The target is UPF0102 protein KDE34_10815 from an Anaerolineales bacterium.

Target sequence: MAERRQLGQWGERYAAQMLAGKGYRLLAQNWRCPAGEMDLIMQDGDALVFVEVKTRRGGWPGSPESALTEAKVTRLFAIVEHYLLQHDLSEECEWRVDAVAVELAADGTLRRCQHWPALSLDG

Starting nanobody, numbered sequentially rather than by an antibody scheme: QVQLVESGGGLVQPRGSLRLSCAASGFTLSGYLVSWYRQAPGKEREMVSTIIVGNGDANYSDSVKGRFTISRDNAKNTVYLHMNSLKPEDTAVYYCNALSPYIDPWGQGTQVTVSS

A model of the two together, with the target as the first chain:
């Protein structure tokens, strides 16, 4: 639905601006490739940071570890691989996946935005 | 009708302190992500600090971390930037901004000058 996509886009804007406040630099938003879409791609010093953003209205989305399925992890790795290849980056390039959870009130205002750096993708 | 007004800037000695205010009228800050930016002459505007006004969670750029503190007073509908251990390189016009789905207002800026 258009409302759900709009809500997710606002969650991503909050996440990007919160991470910018930590000194991350935005490289891409809603980056697409054959394997899927990455919500945010940012730079933290020498590291590329691939950011998954989960937004929920009227409740807290929860811990990102509990939401990572094997299928989702496989898709994330595929997206990262496409990005590195498209930008002629070495497979030894420093990168990680972070998560951000965004809670909006029923009226769409921001209640909470939490960042989990360096999610474990092993499983 | 919707306004953000910065205040509290001025001339200060190195290692001194200032408190900037970002006061809102026409809307309530508690639903917003508020950011302080600064722009020195001949430089690009840079983000200094953010606060999620509803719960007080704050973040800082590396250049100000440990010296600046962002805070809120919901009763006064105001966000503050407490600046300590000021350096000449902190000299800039400081701006506040509030981000929400509905509006994205900016203030007019307040000048901070740290003498060398």
């Amino acid at each position: 639905m258009a409302e759900r996509r709009q809500l997710g886009q606002w969650g991503e804007r909050y996440a990007a601006q919160m991470l910018a406040g930590k000194g991350y630099r935005l490289l891409a938003q809603n980056w697409r490739c054959p394997a899927g879409e990455m919500d945010l791609i940012m730079q933290d010093g020498d590291a590329l940071v691939f950011v998954e953003v989960k937004t929920r209205r009227g409740g807290w989305p929860g811990s990102p570890e509990s939401a990572l399925t094997e299928a989702k992890v496989t898709r994330l790795f595929a997206i990262v691989e496409h990005y590195l290849l498209q930008h002629d980056l070495s497979e030894e390039c420093e990168w990680r996946v972070d998560a951000v959870a965004v809670e909006l009130a029923a009226d769409g205002t921001l209640r909470r935005c939490q960042h989990w750096p360096a999610l474990s993708l092993d499983g | 009708q919707v306004q953000l007004v910065e205040s509290g800037g001025g001339l200060v000695q190195p290692r001194g302190s200032l408190r900037l205010s970002c006061a809102a009228s026409g809307f309530t800050l508690s639903g917003y992500l508020v950011s302080w930016y600064r722009q020195a002459p001949g430089k690009e505007r840079e983000m200094v600090s953010t606060i999620i006004v509803g719960n007080g969670d704050a973040n800082y750029s590396d250049s100000v971390k440990g010296r600046f503190t962002i805070s809120r007073d919901n009763a006064k509908n105001t966000v503050y930037l407490h600046m300590n251990s000021l350096k000449p390189e902190d000299t800039a016009v400081y701006y506040c901004n509030a981000l929400s789905p509905y509006i994205d207002p900016w203030g007019q800026g307040t000048q901070v000058t740290v003498s060398s």

All structures and binding outcomes described here are computed predictions, not measurements.

## Mutant 1: S100D

The CDR3 mutation S100D weakens predicted binding. The original serine only grazes target W10 and Y14, and with aspartate the nanobody cannot be placed reliably on the target. Since there is little direct contact to lose, the likelier cost is that of bringing a larger, charged group beside two aromatic rings.

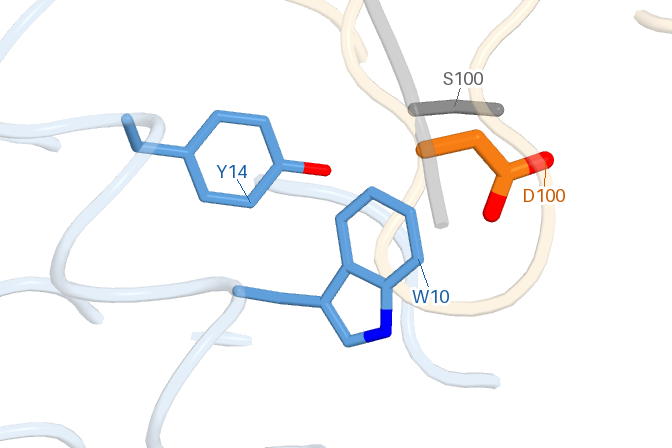
S100D beside target W10 and Y14, with the old side chain in gray, the new one in orange and target residues in blue. Dashes in these pictures mark polar contacts in a single prediction; some don't hold up in repeat predictions, and the text doesn't count them.

## Mutant 2: L99D

L99D, one position earlier in CDR3, is disfavored by the calculation. Leucine rests against R13, Y14 and Q17 on a target helix, whereas the aspartate mutant has no dependable binding geometry. A short carboxylate is presumably a poor substitute for that nonpolar surface, and the starting design remains the parent sequence.

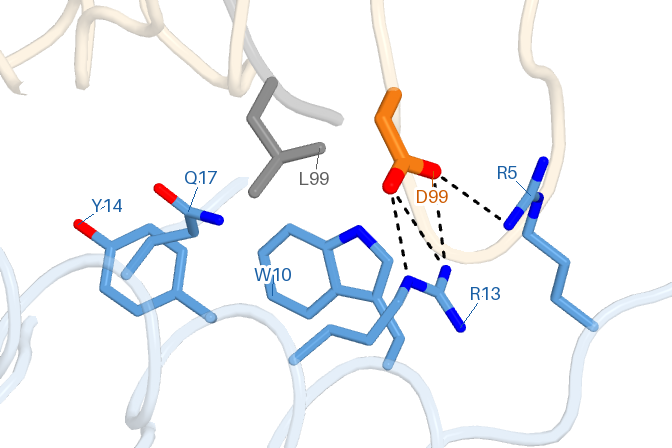
L99D with target R5, W10, R13, Y14 and Q17.

## Mutant 3: S30A

In CDR1, S30A leaves predicted binding essentially unchanged. Serine and alanine both make only marginal contact with target L110, which suggests that the hydroxyl contributes little. The mutation is not kept.

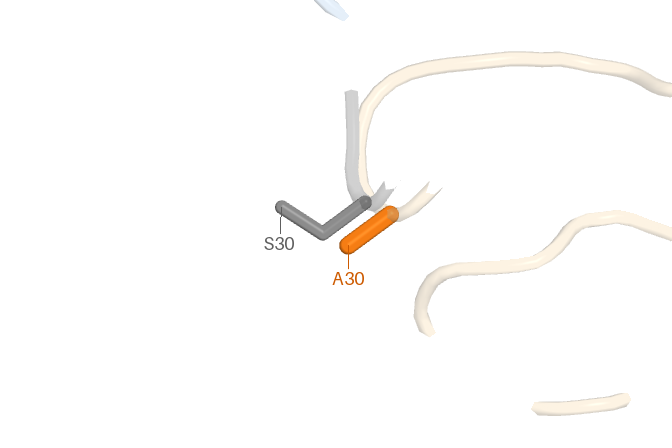
S30A, with no target residue near enough to be drawn.

## Mutant 4: P101L

P101L in CDR3 brings a predicted gain. Proline lies against target W10. Leucine keeps that contact, extends to target L104 and G108, and forms a hydrogen bond from its backbone to target Y14. The benefit may come both from the longer hydrophobic side chain and from freeing the backbone, which in proline is constrained and lacks an amide hydrogen. This mutant becomes the parent sequence.

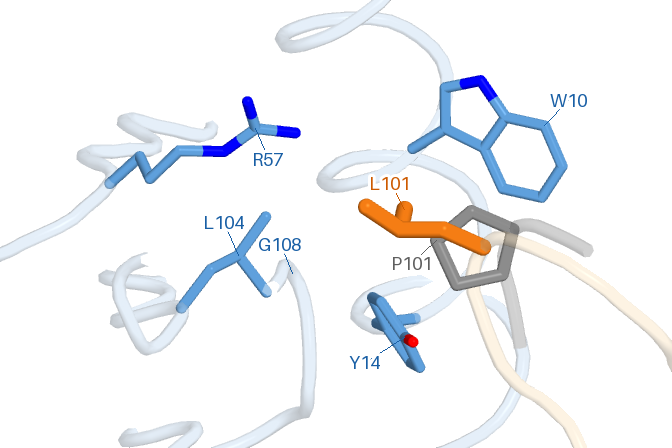
P101L among target W10, Y14, R57, L104 and G108.

## Mutant 5: L99W

With L99W, the nanobody is much less likely to bind, by the model. The fit of leucine against target R13, Y14 and Q17 gives way to a complex too uncertain to interpret. Tryptophan is also hydrophobic, so its bulk and rigid shape are the probable difficulty.

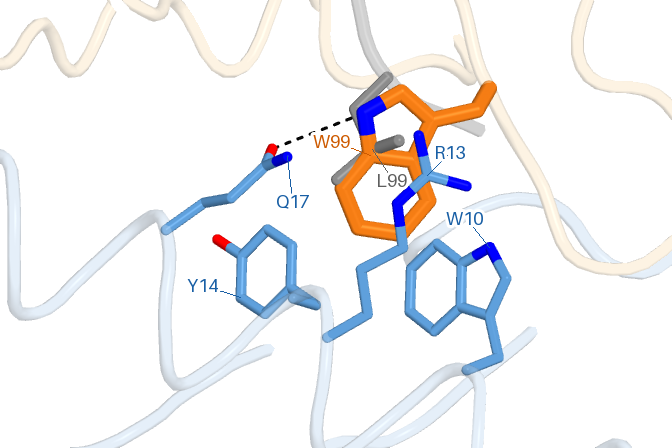
L99W with target W10, R13, Y14 and Q17.

## Mutant 6: S30K, S35A and T50N

S30K and S35A in CDR1, combined with T50N in CDR2, have a positive predicted effect. Lysine at position 30 stays as peripheral to target L110 as serine, and alanine at 35 gives up a hydrogen bond to target Q17. At position 50, threonine only skims target Q17, M18 and G21, while asparagine hydrogen-bonds to the backbone of Q17 and M18. Binder L33 and N59 also gain packing against target M18.

The new hydrogen bonds are a plausible source of the gain, but this mutant alone cannot separate the three mutations. All three pass into the parent sequence.

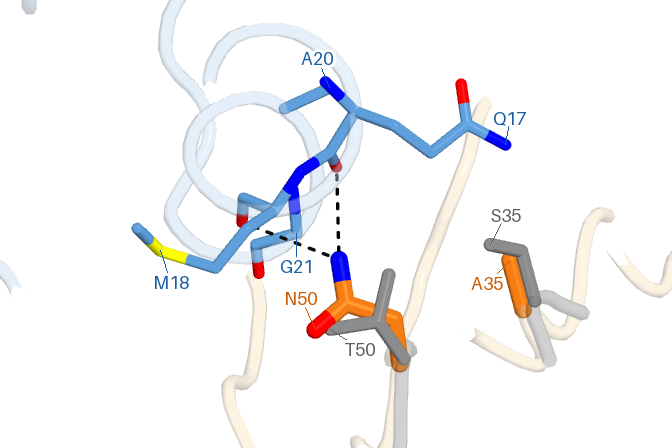
T50N and S35A with target Q17, M18, A20 and G21.

## Mutant 7: D57Y

The CDR2 mutation D57Y gives a predicted loss. Aspartate has no persistent partner on the target, whereas tyrosine lies against M18 and hydrogen-bonds to K22. Binder N59, however, loses its own contact with target M18. The ring may therefore displace a useful interaction in making its new ones.

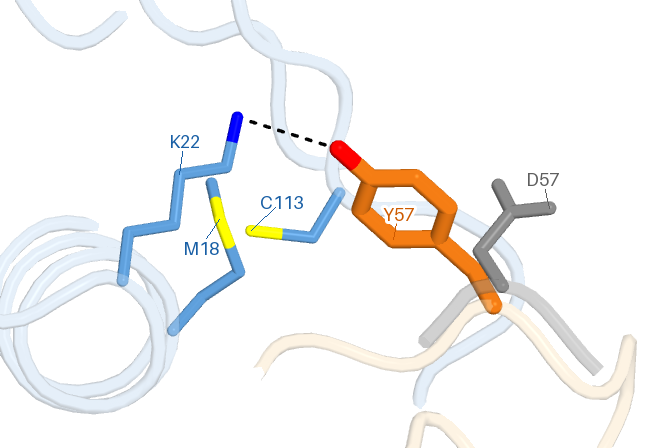
D57Y with target M18, K22 and C113.

## Mutant 8: N50V

Predicted binding is much weaker with N50V. Valine has no polar side-chain group to replace the hydrogen bonds from asparagine to the backbone of target Q17 and M18, and no reliable complex emerges. This suggests that the site needs a hydrogen-bonding partner more than nonpolar filling.

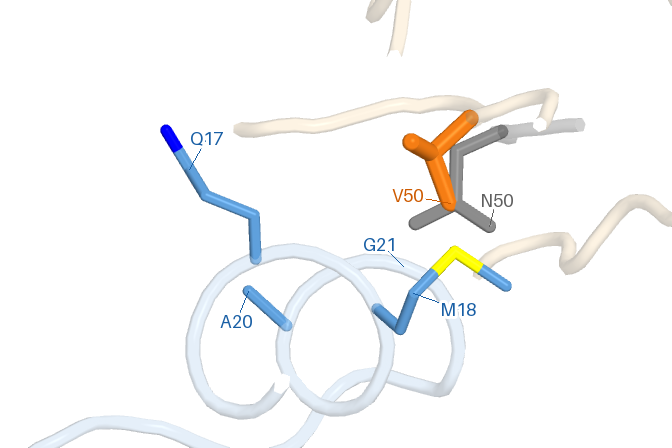
N50V with target Q17, M18, A20 and G21.

## Mutant 9: I52R, N59S and L99Y

The combination of I52R, N59S and L99Y is strongly disfavored by the calculation. In the parent sequence, I52 covers target L110 and C113, N59 meets target M18, G21 and K22, and L99 sits on target R13, Y14 and Q17. The mutant alters all three patches and cannot be positioned with confidence. Added charge, lost reach and extra bulk could each contribute.

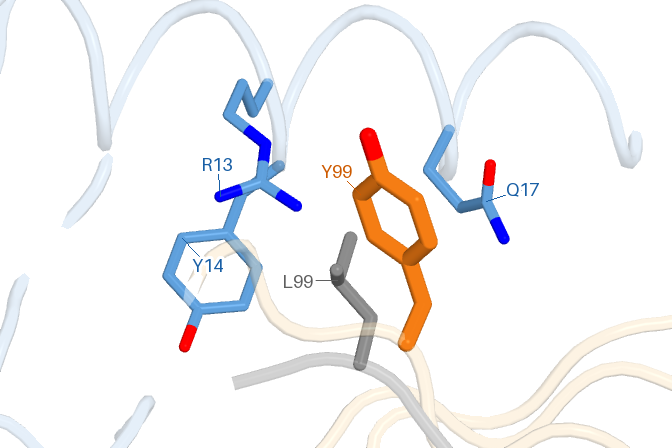
L99Y near target R13, Y14 and Q17, with the mutant superimposed on the pose of the parent sequence.

## Mutant 10: I52Q, N59S and S100D

Together, I52Q, N59S and S100D produce a large predicted loss. Glutamine makes the residue facing target L110 and C113 polar, serine shortens the one facing target M18, G21 and K22, and aspartate puts a charge where S100 brushes target R13 and Y14. The resulting binding mode is uncertain. S100D is unfavorable alone in mutant 1, but its share of the loss here is unknown.

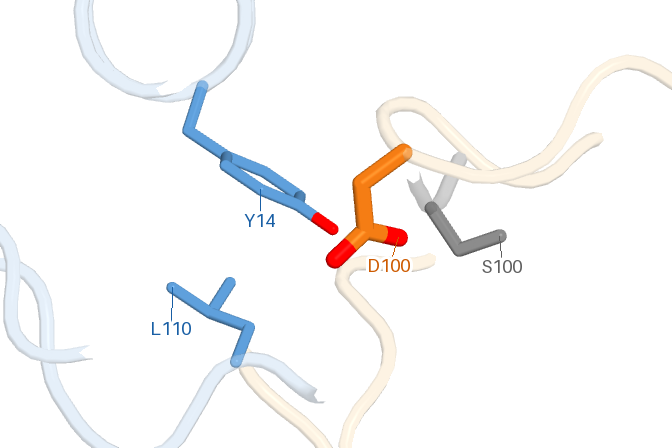
S100D near target Y14 and L110, with the mutant overlaid on the pose of the parent sequence.

## Mutant 11: N50T

Restoring the original threonine through N50T has a strongly negative predicted effect. Asparagine bonds to the backbone of target Q17 and M18, while the revertant has no trustworthy placement. Threonine is polar but probably too short to make the same bonds.

Because binder K30 and A35 remain, this mutant isolates the importance of N50 in the parent sequence. The starting design may tolerate threonine because its S35 still bonds to target Q17.

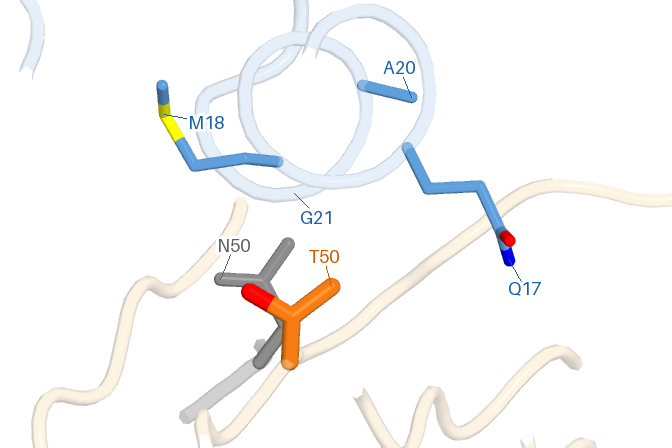
N50T with target Q17, M18, A20 and G21.

## Mutant 12: S100G

S100G makes the nanobody much more likely to bind, by the model. Serine lightly touches target R13 and Y14, and glycine retains only a faint contact with Y14, so the contacts do not explain the gain. Glycine may relieve crowding or allow a backbone conformation that seats binder L99 and L101 better, and either reading fits the loss with aspartate. S100G joins the parent sequence.

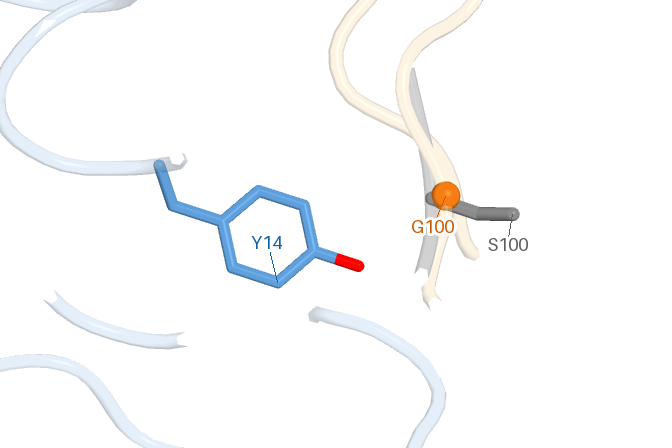
S100G beside target Y14.

## Mutant 13: L99Y

On its own, L99Y greatly weakens predicted binding. Leucine fits against target R13, Y14 and Q17, but tyrosine yields no well-defined complex. As with tryptophan, a broad aromatic ring seems ill suited to this face of the helix.

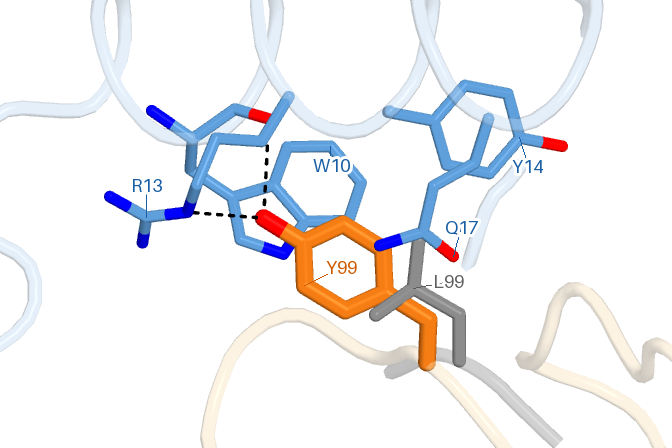
L99Y with target W10, R13, Y14 and Q17.

## Mutant 14: I52A

I52A in CDR2 leads to a large predicted loss. Isoleucine presses against target L110 and C113, whereas alanine scarcely reaches target Y14 and L110. Trimming the side chain to a methyl group probably leaves this hydrophobic patch underfilled.

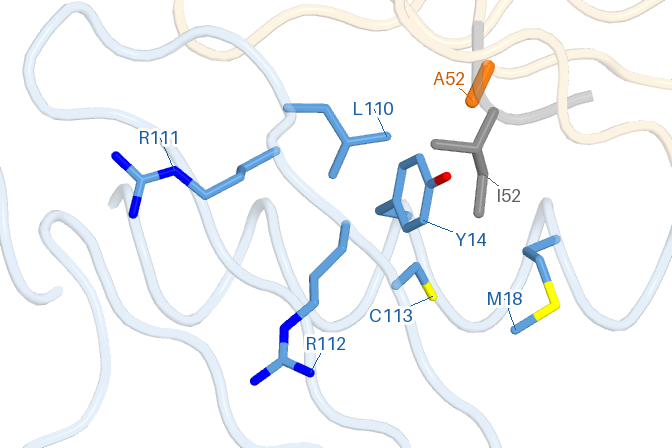
I52A with target Y14, M18, L110 and C113 among the surrounding residues.

## Mutant 15: G100K, L101F and D104G

The CDR3 mutations G100K, L101F and D104G are, as a set, heavily disfavored by the calculation. They replace the glycine near target Y14, enlarge the leucine that contacts target W10 and G108, and remove the carboxylate through which binder D104 forms a salt bridge with target R13. The mutant's contacts cannot be assigned reliably, and the loss cannot be traced to any one mutation.

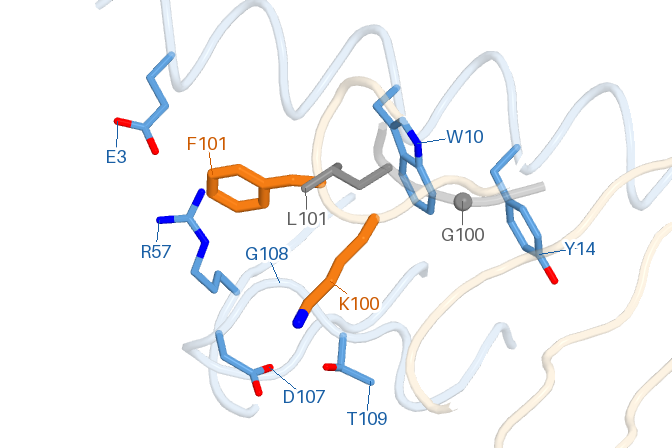
L101F and G100K with nearby target residues, including W10, Y14, R57 and G108.

## Mutant 16: L99F

For L99F, the predicted effect is strongly negative. Phenylalanine keeps the contacts of leucine with target R13, Y14 and Q17 and adds W10. Binder L101 also gains contact with target L104, and binder Y102 hydrogen-bonds to target R57. These additions do not account for the loss, although the result agrees with those for tryptophan and tyrosine in pointing to a poor fit for rings.

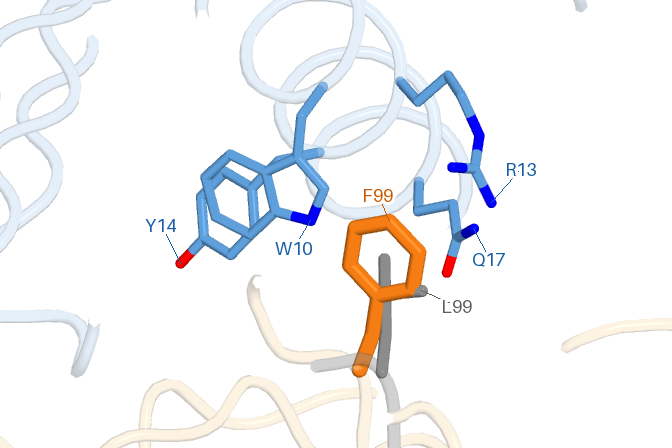
L99F with target W10, R13, Y14 and Q17.

## Mutant 17: N50T

N50T, now made in a parent sequence carrying G100, again leaves predicted binding much weaker. The amide that bonds to the backbone of target Q17 and M18 is gone, and the model finds no convincing arrangement with threonine. The glycine in CDR3 apparently cannot compensate for this loss in CDR2.

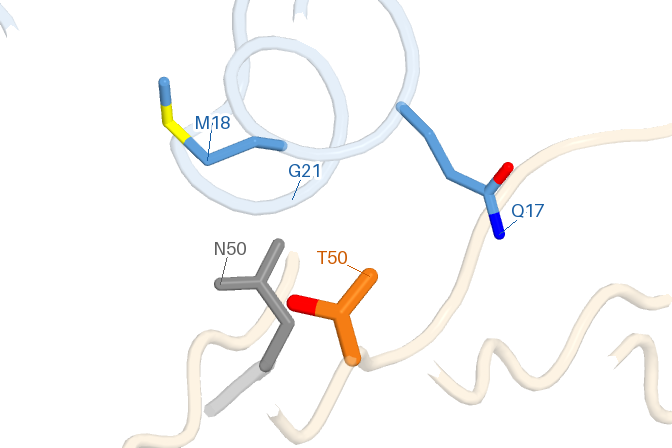
N50T with target Q17, M18 and G21.

## Mutant 18: Y32D

With Y32D in CDR1, the nanobody is far less likely to bind, by the model. Tyrosine makes only glancing contact with target L110, as aspartate does with target Y14, but the nanobody shifts on the target. The backbone hydrogen bond between binder G31 and target L110 disappears, as do the packing of binder M47 against target G21 and the bond from binder N50 to the backbone of target M18. Y32 may thus act indirectly, supporting the loop shape that positions other residues.

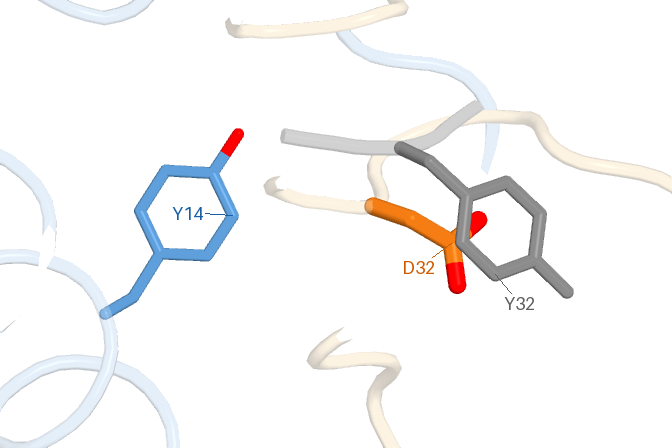
Y32D beside target Y14.

## Mutant 19: I52F

I52F results in a large predicted loss. Phenylalanine keeps the contact of isoleucine with target L110 but not that with C113. In CDR3, the backbone of G100 gains a hydrogen bond to target W10, while that of L101 loses its bond to target Y14. Taken with I52A, this suggests that position 52 needs a particular size and shape as well as hydrophobicity.

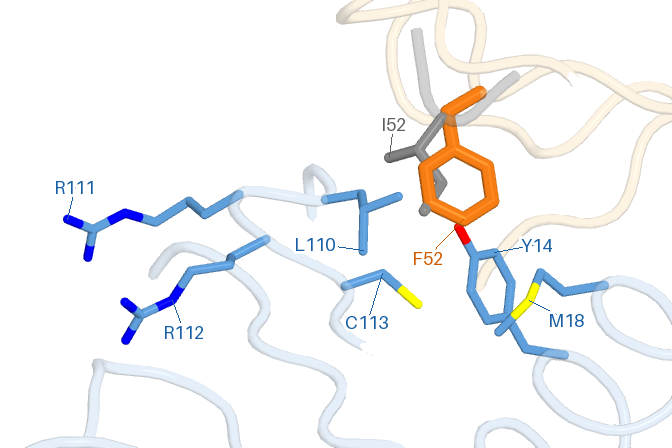
I52F with target Y14, M18, L110 and C113 among the surrounding residues.

## The resulting design and the target's preferences

The best design overall is mutant 12, which carries S30K, S35A, T50N, S100G and P101L. Its predicted binding is much stronger than that of the starting nanobody, and its interface is modelled with confidence.

Final sequence: QVQLVESGGGLVQPRGSLRLSCAASGFTLKGYLVAWYRQAPGKEREMVSNIIVGNGDANYSDSVKGRFTISRDNAKNTVYLHMNSLKPEDTAVYYCNALGLYIDPWGQGTQVTVSS

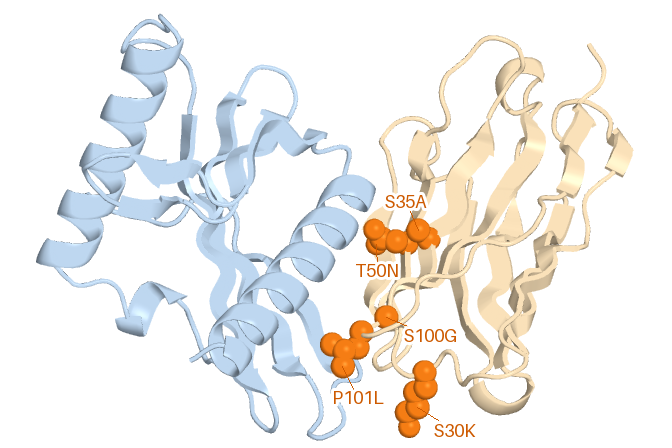
The whole final complex, with the target in pale blue, the binder in pale orange and side chains that differ from the start as orange spheres.

The predictions favor a binder that follows the target's helical surface from W10 to K22 and also covers target L110 and C113. Medium-sized aliphatic side chains carry much of this interface: binder L99 against target R13, Y14 and Q17, binder L101 against target W10 and G108, and binder I52 against target L110 and C113. Between the two leucines, glycine is the preferred residue among those tried at position 100. The best-supported polar preference is asparagine at position 50, whose amide reaches the backbone of target Q17 and M18.

Other contacts complete the modelled interface, although no single mutation tests them. Binder L33, M47 and N59 pack along the helix, binder Y37 hydrogen-bonds to target Q17, and binder D104 pairs with target R13. Backbone hydrogen bonds join binder G31 to target L110, and binder Y60 and S61 to target G21. Binder K30 and A35 are retained without evidence that either helps individually.

The predictions argue against aromatic residues at binder position 99, alanine or phenylalanine at 52, valine or threonine at 50, tyrosine at 57, and aspartate at 32, 99 or 100. They favor keeping Y32 despite its slight direct contact, and more generally they favor side chains that fit the available space over larger ones that simply touch more of the target.